# Substitutions in a nanobody against a fimbrial protein

The target is a fimbrial protein from Vibrio galatheae.

Target sequence: MCLATTNVYASSDGSITFVGALTEPTCNVSINGQGTNATIRLPSVSARSLAAPGETAGATAFSFSLTDCVGSMNTASAFFEAGSAVDLRSGRLINSGTANNVSLQLRDGSALANVIKVGSAEQVEALTYVDVSSGSADLTYVVEYYAEEMTTPGVVSSTVTYSIQYK

Starting nanobody (the binder), numbered sequentially along the chain: EVQLVESGGGLVQPGGSLRLSCAASGFTFSDYSMSWVRQAPGKGLEWVSYILSSGDLTNYADSVKGRFTISRDNSKNTLYLQMNSLRAEDTASYYCARGPSPDTRGGVWGQGTLVTVSS

Predicted complex (target, then binder):
Amino acid sequence: MCLATTNVYASSDGSITFVGALTEPTCNVSINGQGTNATIRLPSVSARSLAAPGETAGATAFSFSLTDCVGSMNTASAFFEAGSAVDLRSGRLINSGTANNVSLQLRDGSALANVIKVGSAEQVEALTYVDVSSGSADLTYVVEYYAEEMTTPGVVSSTVTYSIQYK
Amino acid sequence: EVQLVESGGGLVQPGGSLRLSCAASGFTFSDYSMSWVRQAPGKGLEWVSYILSSGDLTNYADSVKGRFTISRDNSKNTLYLQMNSLRAEDTASYYCARGPSPDTRGGVWGQGTLVTVSS
């Protein structure tokens, strides 16, 4: 009567369970003290300051404060993501406001000659990585108005999403 | 007409100091970031320093960090470069430029002011 249970699953002395976890390095992020989502306000500038293609004005710094960093990585940078407000040809942010022929341009605040090509994977190699091994760091960037052509007065507004890249 | 006019250059001994000025006219100075660039004899342009339109953020080339200080007075439309602990390798023509970097082609530049550091 008890013969049916031993043929298939017998012959082991016990079992071993392995329990562990994989984790990713991460920091808490706050931008200009506003948490993970921030509004960066540029100064009002005269459209006459943006009268010819390639002119820039109103450059404004903003900072990512990275805190409570955990994991084995030593350096970090922001990565500014592609999206509907990004012109992938130029790497600039598209204006959704009423001003014409103006976009927003980002620069690396640690190396201001370095224009950030938003949405491009080139950022992984081109942006400055800051040491986070002490558990905190600041990443500094600059946003500015950029004249695509002679600009007209109006509202300038745009958005970008970001991630933090660790090395 | 848009103008930038540098002044304050001259001959100075190593370890000395100079203060360069850049007078701006013909545009809204407070709308623009400003930079200093220099060109040593026989060399290309070297970016020296940058200041945001508000003055809140400054940045310096490694070769001058700790010795040079950029500042601006938006009420006087004037950009400054305080140069301390001057060295022979600081000998160059110094230009102020509208914009954050030397790659601002077609931009507004001054005529330059010569700084010679020599014993």
């Amino acid at each position: 009567m008890c013969l049916a249970t031993t043929n298939v699953y017998a012959s082991s002395d016990g079992s071993i369970t392995f329990v562990g976890a994989l984790t990713e390095p991460t920091c808490n992020v706050s931008i200009n003290g506003q948490g993970t989502n921030a509004t960066i306000r540029l100064p009002s500038v005269s459209a006459r300051s943006l009268a010819a293609p390639g002119e820039t004005a109103g450059a404004t710094a903003f900072s990512f404060s990275l805190t409570d960093c955990v994991g084995s990585m030593n350096t970090a940078s922001a990565f500014f993501e592609a999206g509907s407000a990004v012109d992938l040809r130029s790497g600039r942010l598209i204006n959704s406001g009423t001003a014409n022929n103006v976009s927003l341009q980002l620069r690396d605040g640690s190396a201001l000659a370095n224009v950030i090509k938003v949405g491009s994977a080139e950022q992984v190699e081109a942006l400055t990585y800051v040491d986070v091994s002490s558990g905190s760091a600041d990443l500094t960037y600059v946003v500015e108005y950029y004249a695509e052509e002679m600009t007209t007065p109006g509202v300038v507004s745009s958005t970008v999403t970001y991630s933090i890249q660790y090395k | 007409e848009v103008q930038l006019v540098e002044s304050g250059g001259g001959l100075v001994q190593p370890g000395g100091s100079l203060r360069l000025s850049c007078a701006a006219s013909g545009f809204t100075f407070s709308d623009y970031s400003m930079s200093w660039v220099r060109q040593a004899p026989g060399k290309g342009l070297e970016w020296v320093s940058y200041i945001l339109s508000s003055g809140d953020l400054t940045n310096y080339a490694d070769s001058v960090k700790g010795r040079f200080t950029i500042s601006r007075d938006n009420s006087k439309n004037t950009l400054y470069l305080q140069m301390n602990s001057l060295r022979a390798e600081d000998t160059a023509s110094y230009y102020c430029a509208r914009g954050p970097s030397p790659d601002t082609r077609g931009g507004v530049w001054g005529q330059g002011t010569l700084v010679t550091v020599s014993s």

Every structure and outcome here is a computer prediction, and none is a laboratory measurement.

## Trial 1: L57S

The starting design is the first reference. Its Leu57, in CDR2, rests against Ala61 and Thr140 on the target's strands. With serine there, computed binding goes down, and the nanobody has no reliable placement. A small polar side chain probably cannot cover the surface that leucine buries, so Leu57 stays.

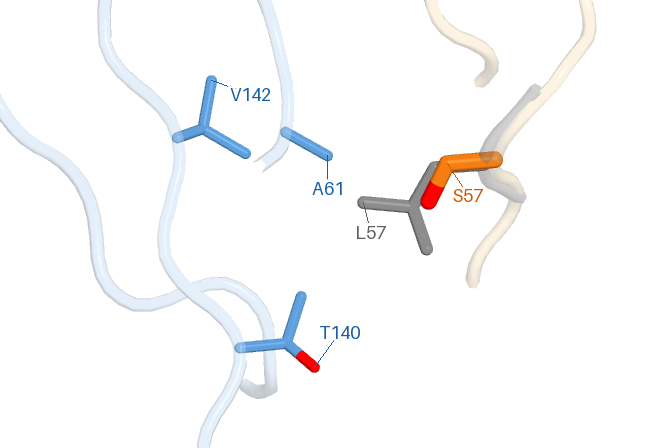
L57S, overlaid on the earlier design's pose near Ala61, Thr140 and Val142, with the old side chain gray, the new one orange and target residues blue. The close-ups each come from a single predicted structure, whose polar contacts are dashed; the discussion ignores those that don't recur across predictions.

## Trial 2: L52I

Leu52, also in CDR2, lies against the target's Ala59, Thr60, Ala61 and Val142. Changing it to isoleucine makes computed binding go up, and this variant becomes the reference.

Ile52 touches the same residues, so the contacts do not explain the gain. Isoleucine branches closer to the backbone, which may suit this shallow-sided, largely nonpolar patch.

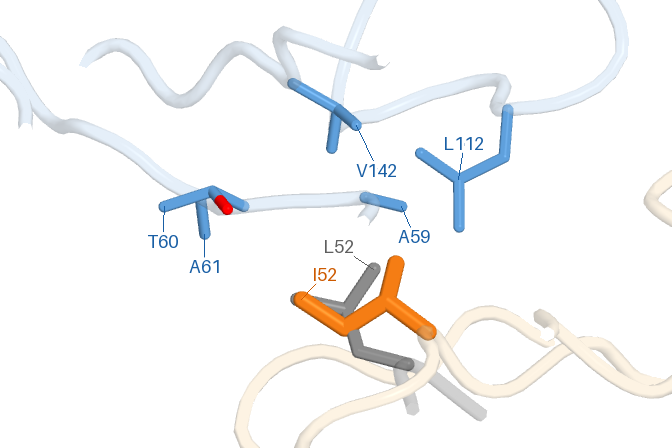
L52I beside target residues Ala59, Thr60, Ala61, Leu112 and Val142.

## Trial 3: Y32H, P100F and R105N

Tyr32, in CDR1, leans on the target's helical Ser49 and hydrogen-bonds to its backbone. In CDR3, Pro100 touches the target's Arg107, while Arg105 has no lasting partner. Computed binding goes up sharply, and all three substitutions enter the reference.

His32 still leans on Ser49 and hydrogen-bonds with it, and also bonds to the backbone of target Thr56. Phe100 reaches both Arg107 and Leu112, and Asn105 stays clear of the target. Elsewhere, the binder's Tyr50 gains target Ala113, and Ile52 trades Val142 for Leu112. An aromatic ring suits arginine and leucine neighbors, and histidine can donate or accept hydrogen bonds. Either could help, but no single substitution can be credited.

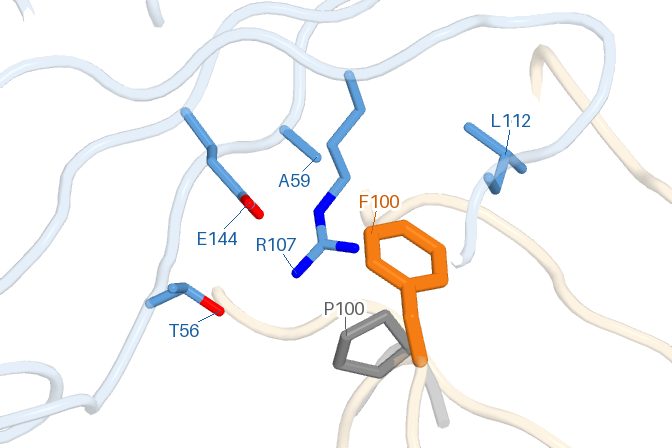
P100F among target residues Thr56, Ala59, Arg107, Leu112 and Glu144.

## Trial 4: T28L

Thr28, in CDR1, only grazes the target's Ser46 and Ser49. Leucine in its place leaves computed binding about level. The new side chain grazes the same serines, apparently too far out on the rim to bury much surface. The reference keeps Thr28.

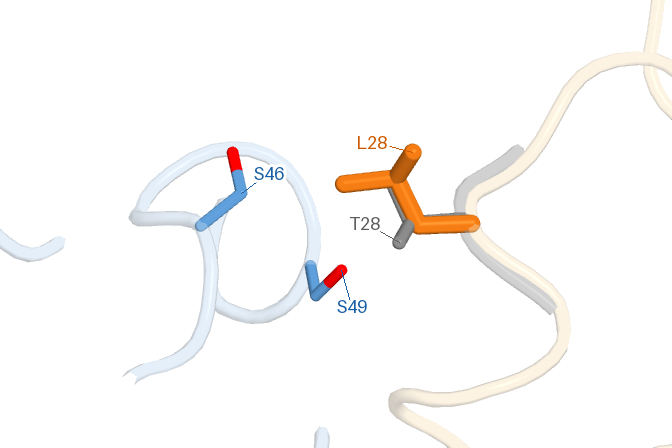
T28L near the target's Ser46 and Ser49.

## Trial 5: N59V

In the reference, CDR2's Asn59 hydrogen-bonds to the backbone of target loop residues Gly109 and Leu112, and also presses against Leu112. Computed binding goes down with valine, so Asn59 is retained.

Val59 still touches Leu112, but its hydrocarbon side chain cannot form hydrogen bonds. The binder's Ile52 also loses touch with Leu112. The asparagine amide probably helps hold this loop against the nanobody.

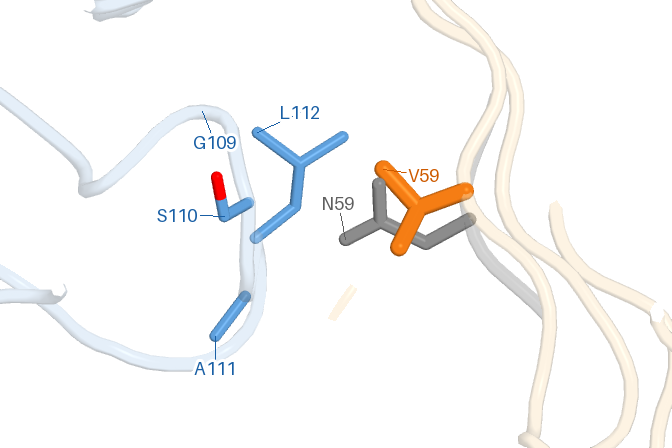
N59V beside the target's Gly109, Ser110, Ala111 and Leu112.

## Trial 6: L57Y

This trial puts tyrosine at binder position 57, where leucine now contacts the target's Ala61, Gly109, Leu112 and Thr140. The result is a steep drop in computed binding, and the reference stands.

Tyr57 adds a contact with Val142 and a hydrogen bond to the Gly109 backbone, but gives up Leu112. Its neighbors lose ground too: Tyr50 leaves target Ala113, Ile52 leaves Leu112, and Asn59 loses its bond to the Leu112 backbone. The larger ring seems to disturb the fit around that loop, costing more than its own new contacts provide.

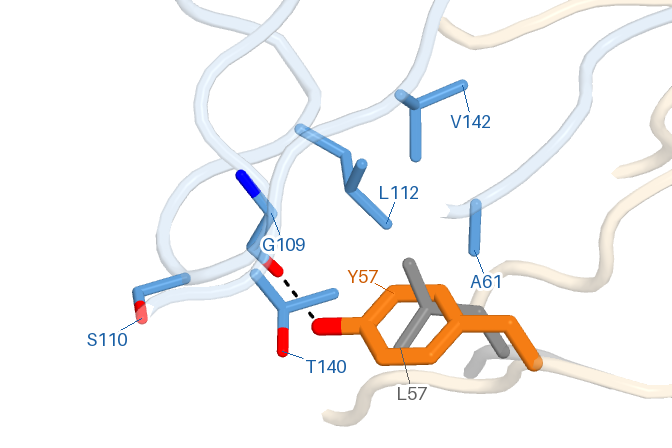
L57Y among target residues Ala61, Gly109, Ser110, Leu112, Thr140 and Val142.

## Trial 7: D31Q, S33T and I52S

Asp31, in CDR1, sits against the target's Val45 and Ser49. It hydrogen-bonds to Ser49 and the Ser46 backbone, and its own backbone bonds to that of target Gly58. The binder's Ser33 skims target Ala59, and Ile52 rests on Ala59 and Leu112. Together, the substitutions send computed binding far down, and none is kept.

No dependable binding arrangement emerges. Glutamine may be too long for aspartate's hydrogen bonds, and serine removes nonpolar bulk at position 52, but the causes cannot be separated.

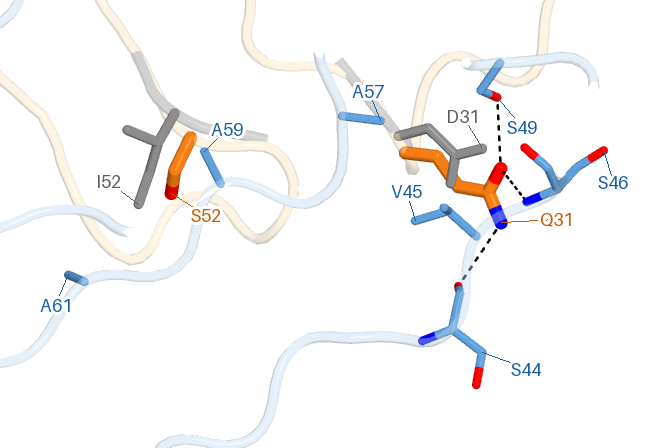
D31Q and I52S with target residues Ser44, Val45, Ser46, Ser49, Ala57, Ala59 and Ala61.

## Trial 8: S53N, L57Y and F100L

The binder's Ser53 hydrogen-bonds to the backbone of target Ala59. Leu57 covers the patch around target Ala61 and Leu112, and Phe100 lies on Arg107 and Leu112. Computed binding goes down by a wide margin, leaving the reference unchanged.

Asn53 keeps the hydrogen bond and adds a contact with target Gly58, while Leu100 exchanges Arg107 for Ala113. Tyr57 again reaches Val142 and bonds to Gly109, this time retaining Leu112. Tyr50, Ile52 and Asn59 suffer the same losses as in trial 6. L57Y could therefore account for the drop, leaving the effects of the other two uncertain.

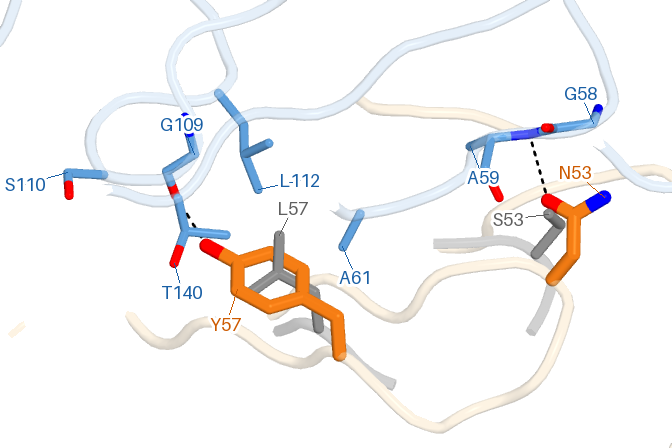
L57Y and S53N with target residues Gly58, Ala59, Ala61, Gly109, Ser110, Leu112 and Thr140.

## Trial 9: D31H

Here histidine replaces Asp31, the binder residue that meets the target's Val45, Ser46, Ser49 and Gly58. Computed binding goes down, and the aspartate stays.

His31 preserves most of the contacts, but merely rests against Ser46 instead of hydrogen-bonding to its backbone. A compact carboxylate is a good acceptor for a backbone NH, which may be why aspartate fares better here.

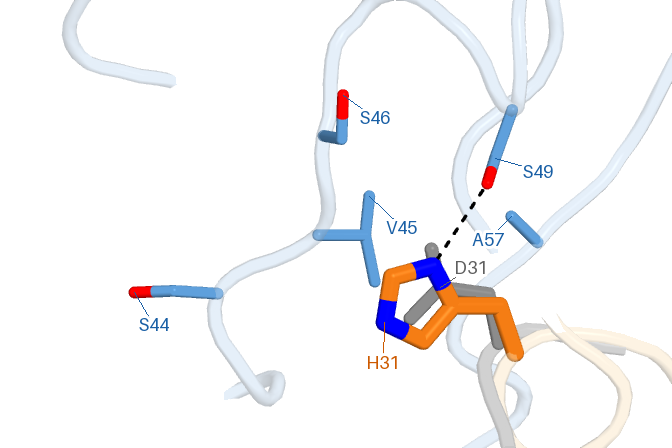
D31H beside target residues Ser44, Val45, Ser46, Ser49 and Ala57.

## Trial 10: I52A, S53G and L57I

All three substitutions fall in CDR2. Ile52 and Leu57 both touch the target's Leu112, along with Ala59 and Ala61 respectively, and Ser53 bonds to the Ala59 backbone. A large fall in computed binding follows, so the set is discarded.

The nanobody's position on the target becomes uncertain. Alanine removes bulk, glycine adds flexibility, and isoleucine changes the shape at position 57. Any of these might loosen the fit.

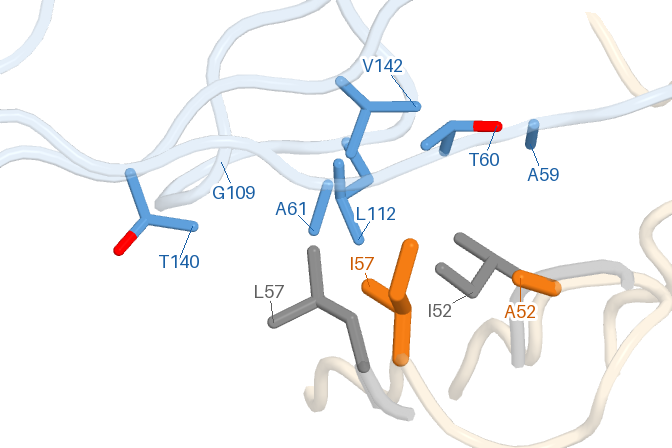
L57I and I52A with target residues Ala59, Thr60, Ala61, Gly109, Leu112, Thr140 and Val142.

## Trial 11: D31K, Y50F and F100T

This trial alters each CDR. Asp31 bonds to the target's Ser46 and Ser49, Tyr50 lies on Leu112 and Ala113, and Phe100 spans Arg107 and Leu112. Computed binding goes down heavily, and the reference keeps all three original residues.

The variant finds no convincing placement. Lysine reverses the charge at position 31, and threonine removes the ring at position 100. Both are plausible causes, though this trial isolates neither from Y50F.

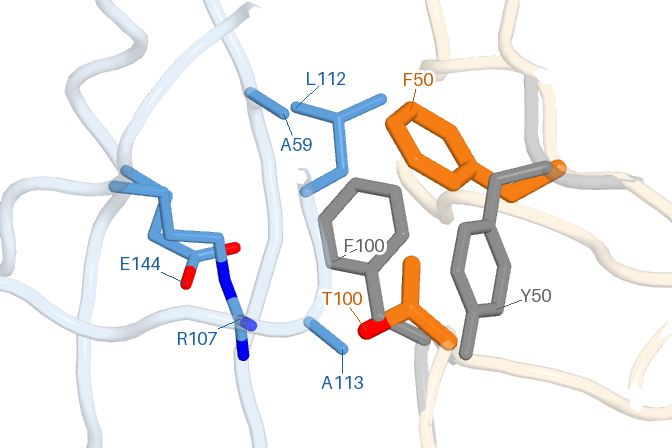
F100T and Y50F, overlaid on the earlier design's pose, with target residues Ala59, Arg107, Leu112, Ala113 and Glu144.

## Trial 12: N59L

Leucine now replaces the binder's Asn59, which bonds to the backbone of the target's Gly109 and Leu112. Computed binding goes down markedly, and Asn59 remains.

Like valine, Leu59 touches Leu112 without the hydrogen bonds. The losses spread further this time: Ile52 parts from target Leu112, Tyr50 from Ala113, and His32 no longer leans on Ser49. Leucine is close to asparagine in shape, so both trials at this position suggest that the polar amide matters.

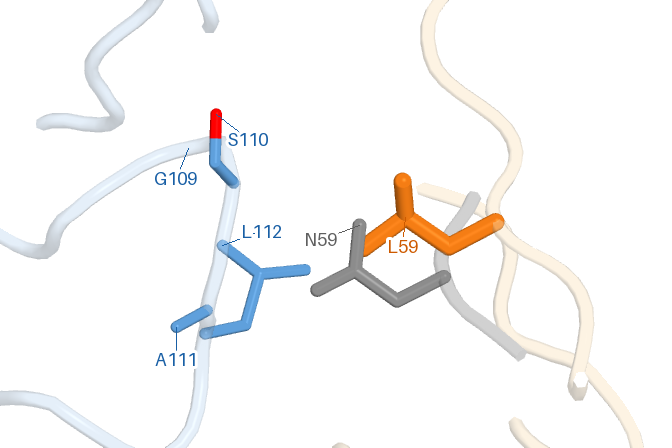
N59L beside the target's Gly109, Ser110, Ala111 and Leu112.

## Trial 13: I52G

Glycine removes the side chain of the binder's Ile52, which bridges the target's Ala59 and Leu112. The change takes computed binding a long way down and is not kept.

No trustworthy placement remains. Glycine probably leaves a gap between those nonpolar residues and may make CDR2 more flexible. The result suggests that serine and alanine here also contributed to the losses in trials 7 and 10.

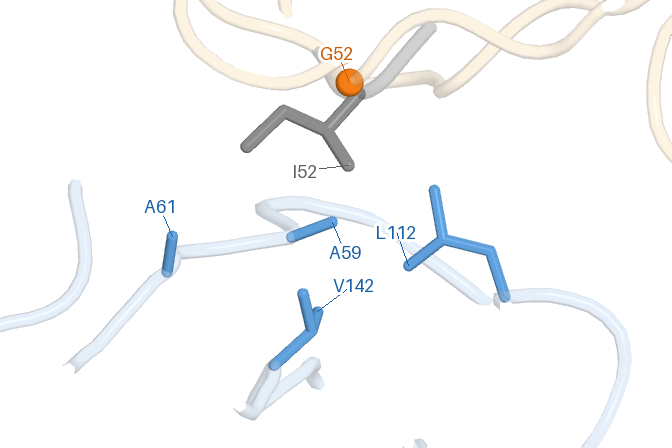
I52G, overlaid on the earlier design's pose, with target residues Ala59, Ala61, Leu112 and Val142.

## Trial 14: Y50F

The binder's Tyr50 rests on the target's Leu112 and Ala113, and phenylalanine removes only its hydroxyl. Computed binding holds roughly steady, so the reference retains tyrosine.

Phe50 makes the same contacts, implying that the ring does the work. This points toward D31K, F100T or both as the source of the loss in trial 11.

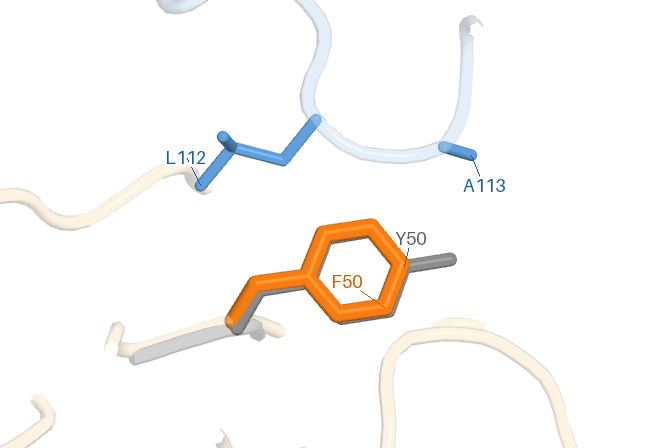
Y50F beside the target's Leu112 and Ala113.

## Trial 15: S101A

Ser101, in CDR3, makes no persistent contact with the target. With alanine, computed binding goes up, and the variant becomes the reference.

Ala101 makes no such contact either, so the interface offers no direct explanation. It may influence the loop shape that presents neighboring Phe100.

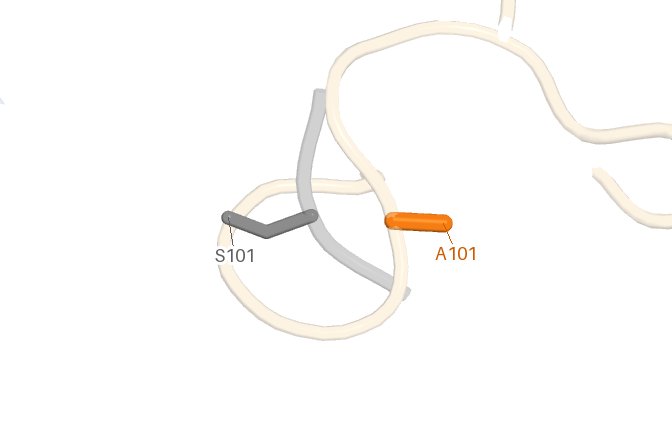
S101A, with no target residue close enough to be drawn.

## The overall best design

The best design carries Y32H, L52I, P100F, S101A and R105N. Its computed binding is far above that of the starting nanobody, and its interface is predicted with confidence.

Final sequence: EVQLVESGGGLVQPGGSLRLSCAASGFTFSDHSMSWVRQAPGKGLEWVSYIISSGDLTNYADSVKGRFTISRDNSKNTLYLQMNSLRAEDTASYYCARGFAPDTNGGVWGQGTLVTVSS

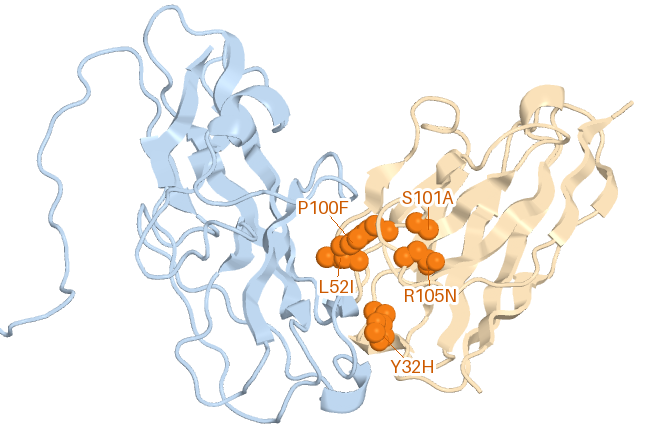
The whole final complex, with the target pale blue, the binder pale orange and side chains that differ from the start as orange spheres.

## What this target wants from a binder

The predictions favor close nonpolar packing around the target's Leu112 and the nearby Ala59 and Ala61. On the binder, that means isoleucine at position 52, leucine at 57 and an aromatic ring, tyrosine or phenylalanine, at 50. Phe100 extends the packing to target Arg107, although its contribution is never isolated, and Asp103 touches target Ala113.

They also favor compact polar residues that meet the target's backbone: Asn59 at Gly109 and Leu112, and Asp31 at Ser46. His32 and Ser53 bond to target Thr56 and Ala59, but their individual value is less certain. Alanine is preferred to serine at binder position 101, while leucine at 28 brings no clear benefit.

For predicted binding, avoid stripping the side chain from position 52, putting small serine or bulky tyrosine at 57, replacing Asp31 with histidine, or trading the amide at 59 for a nonpolar side chain.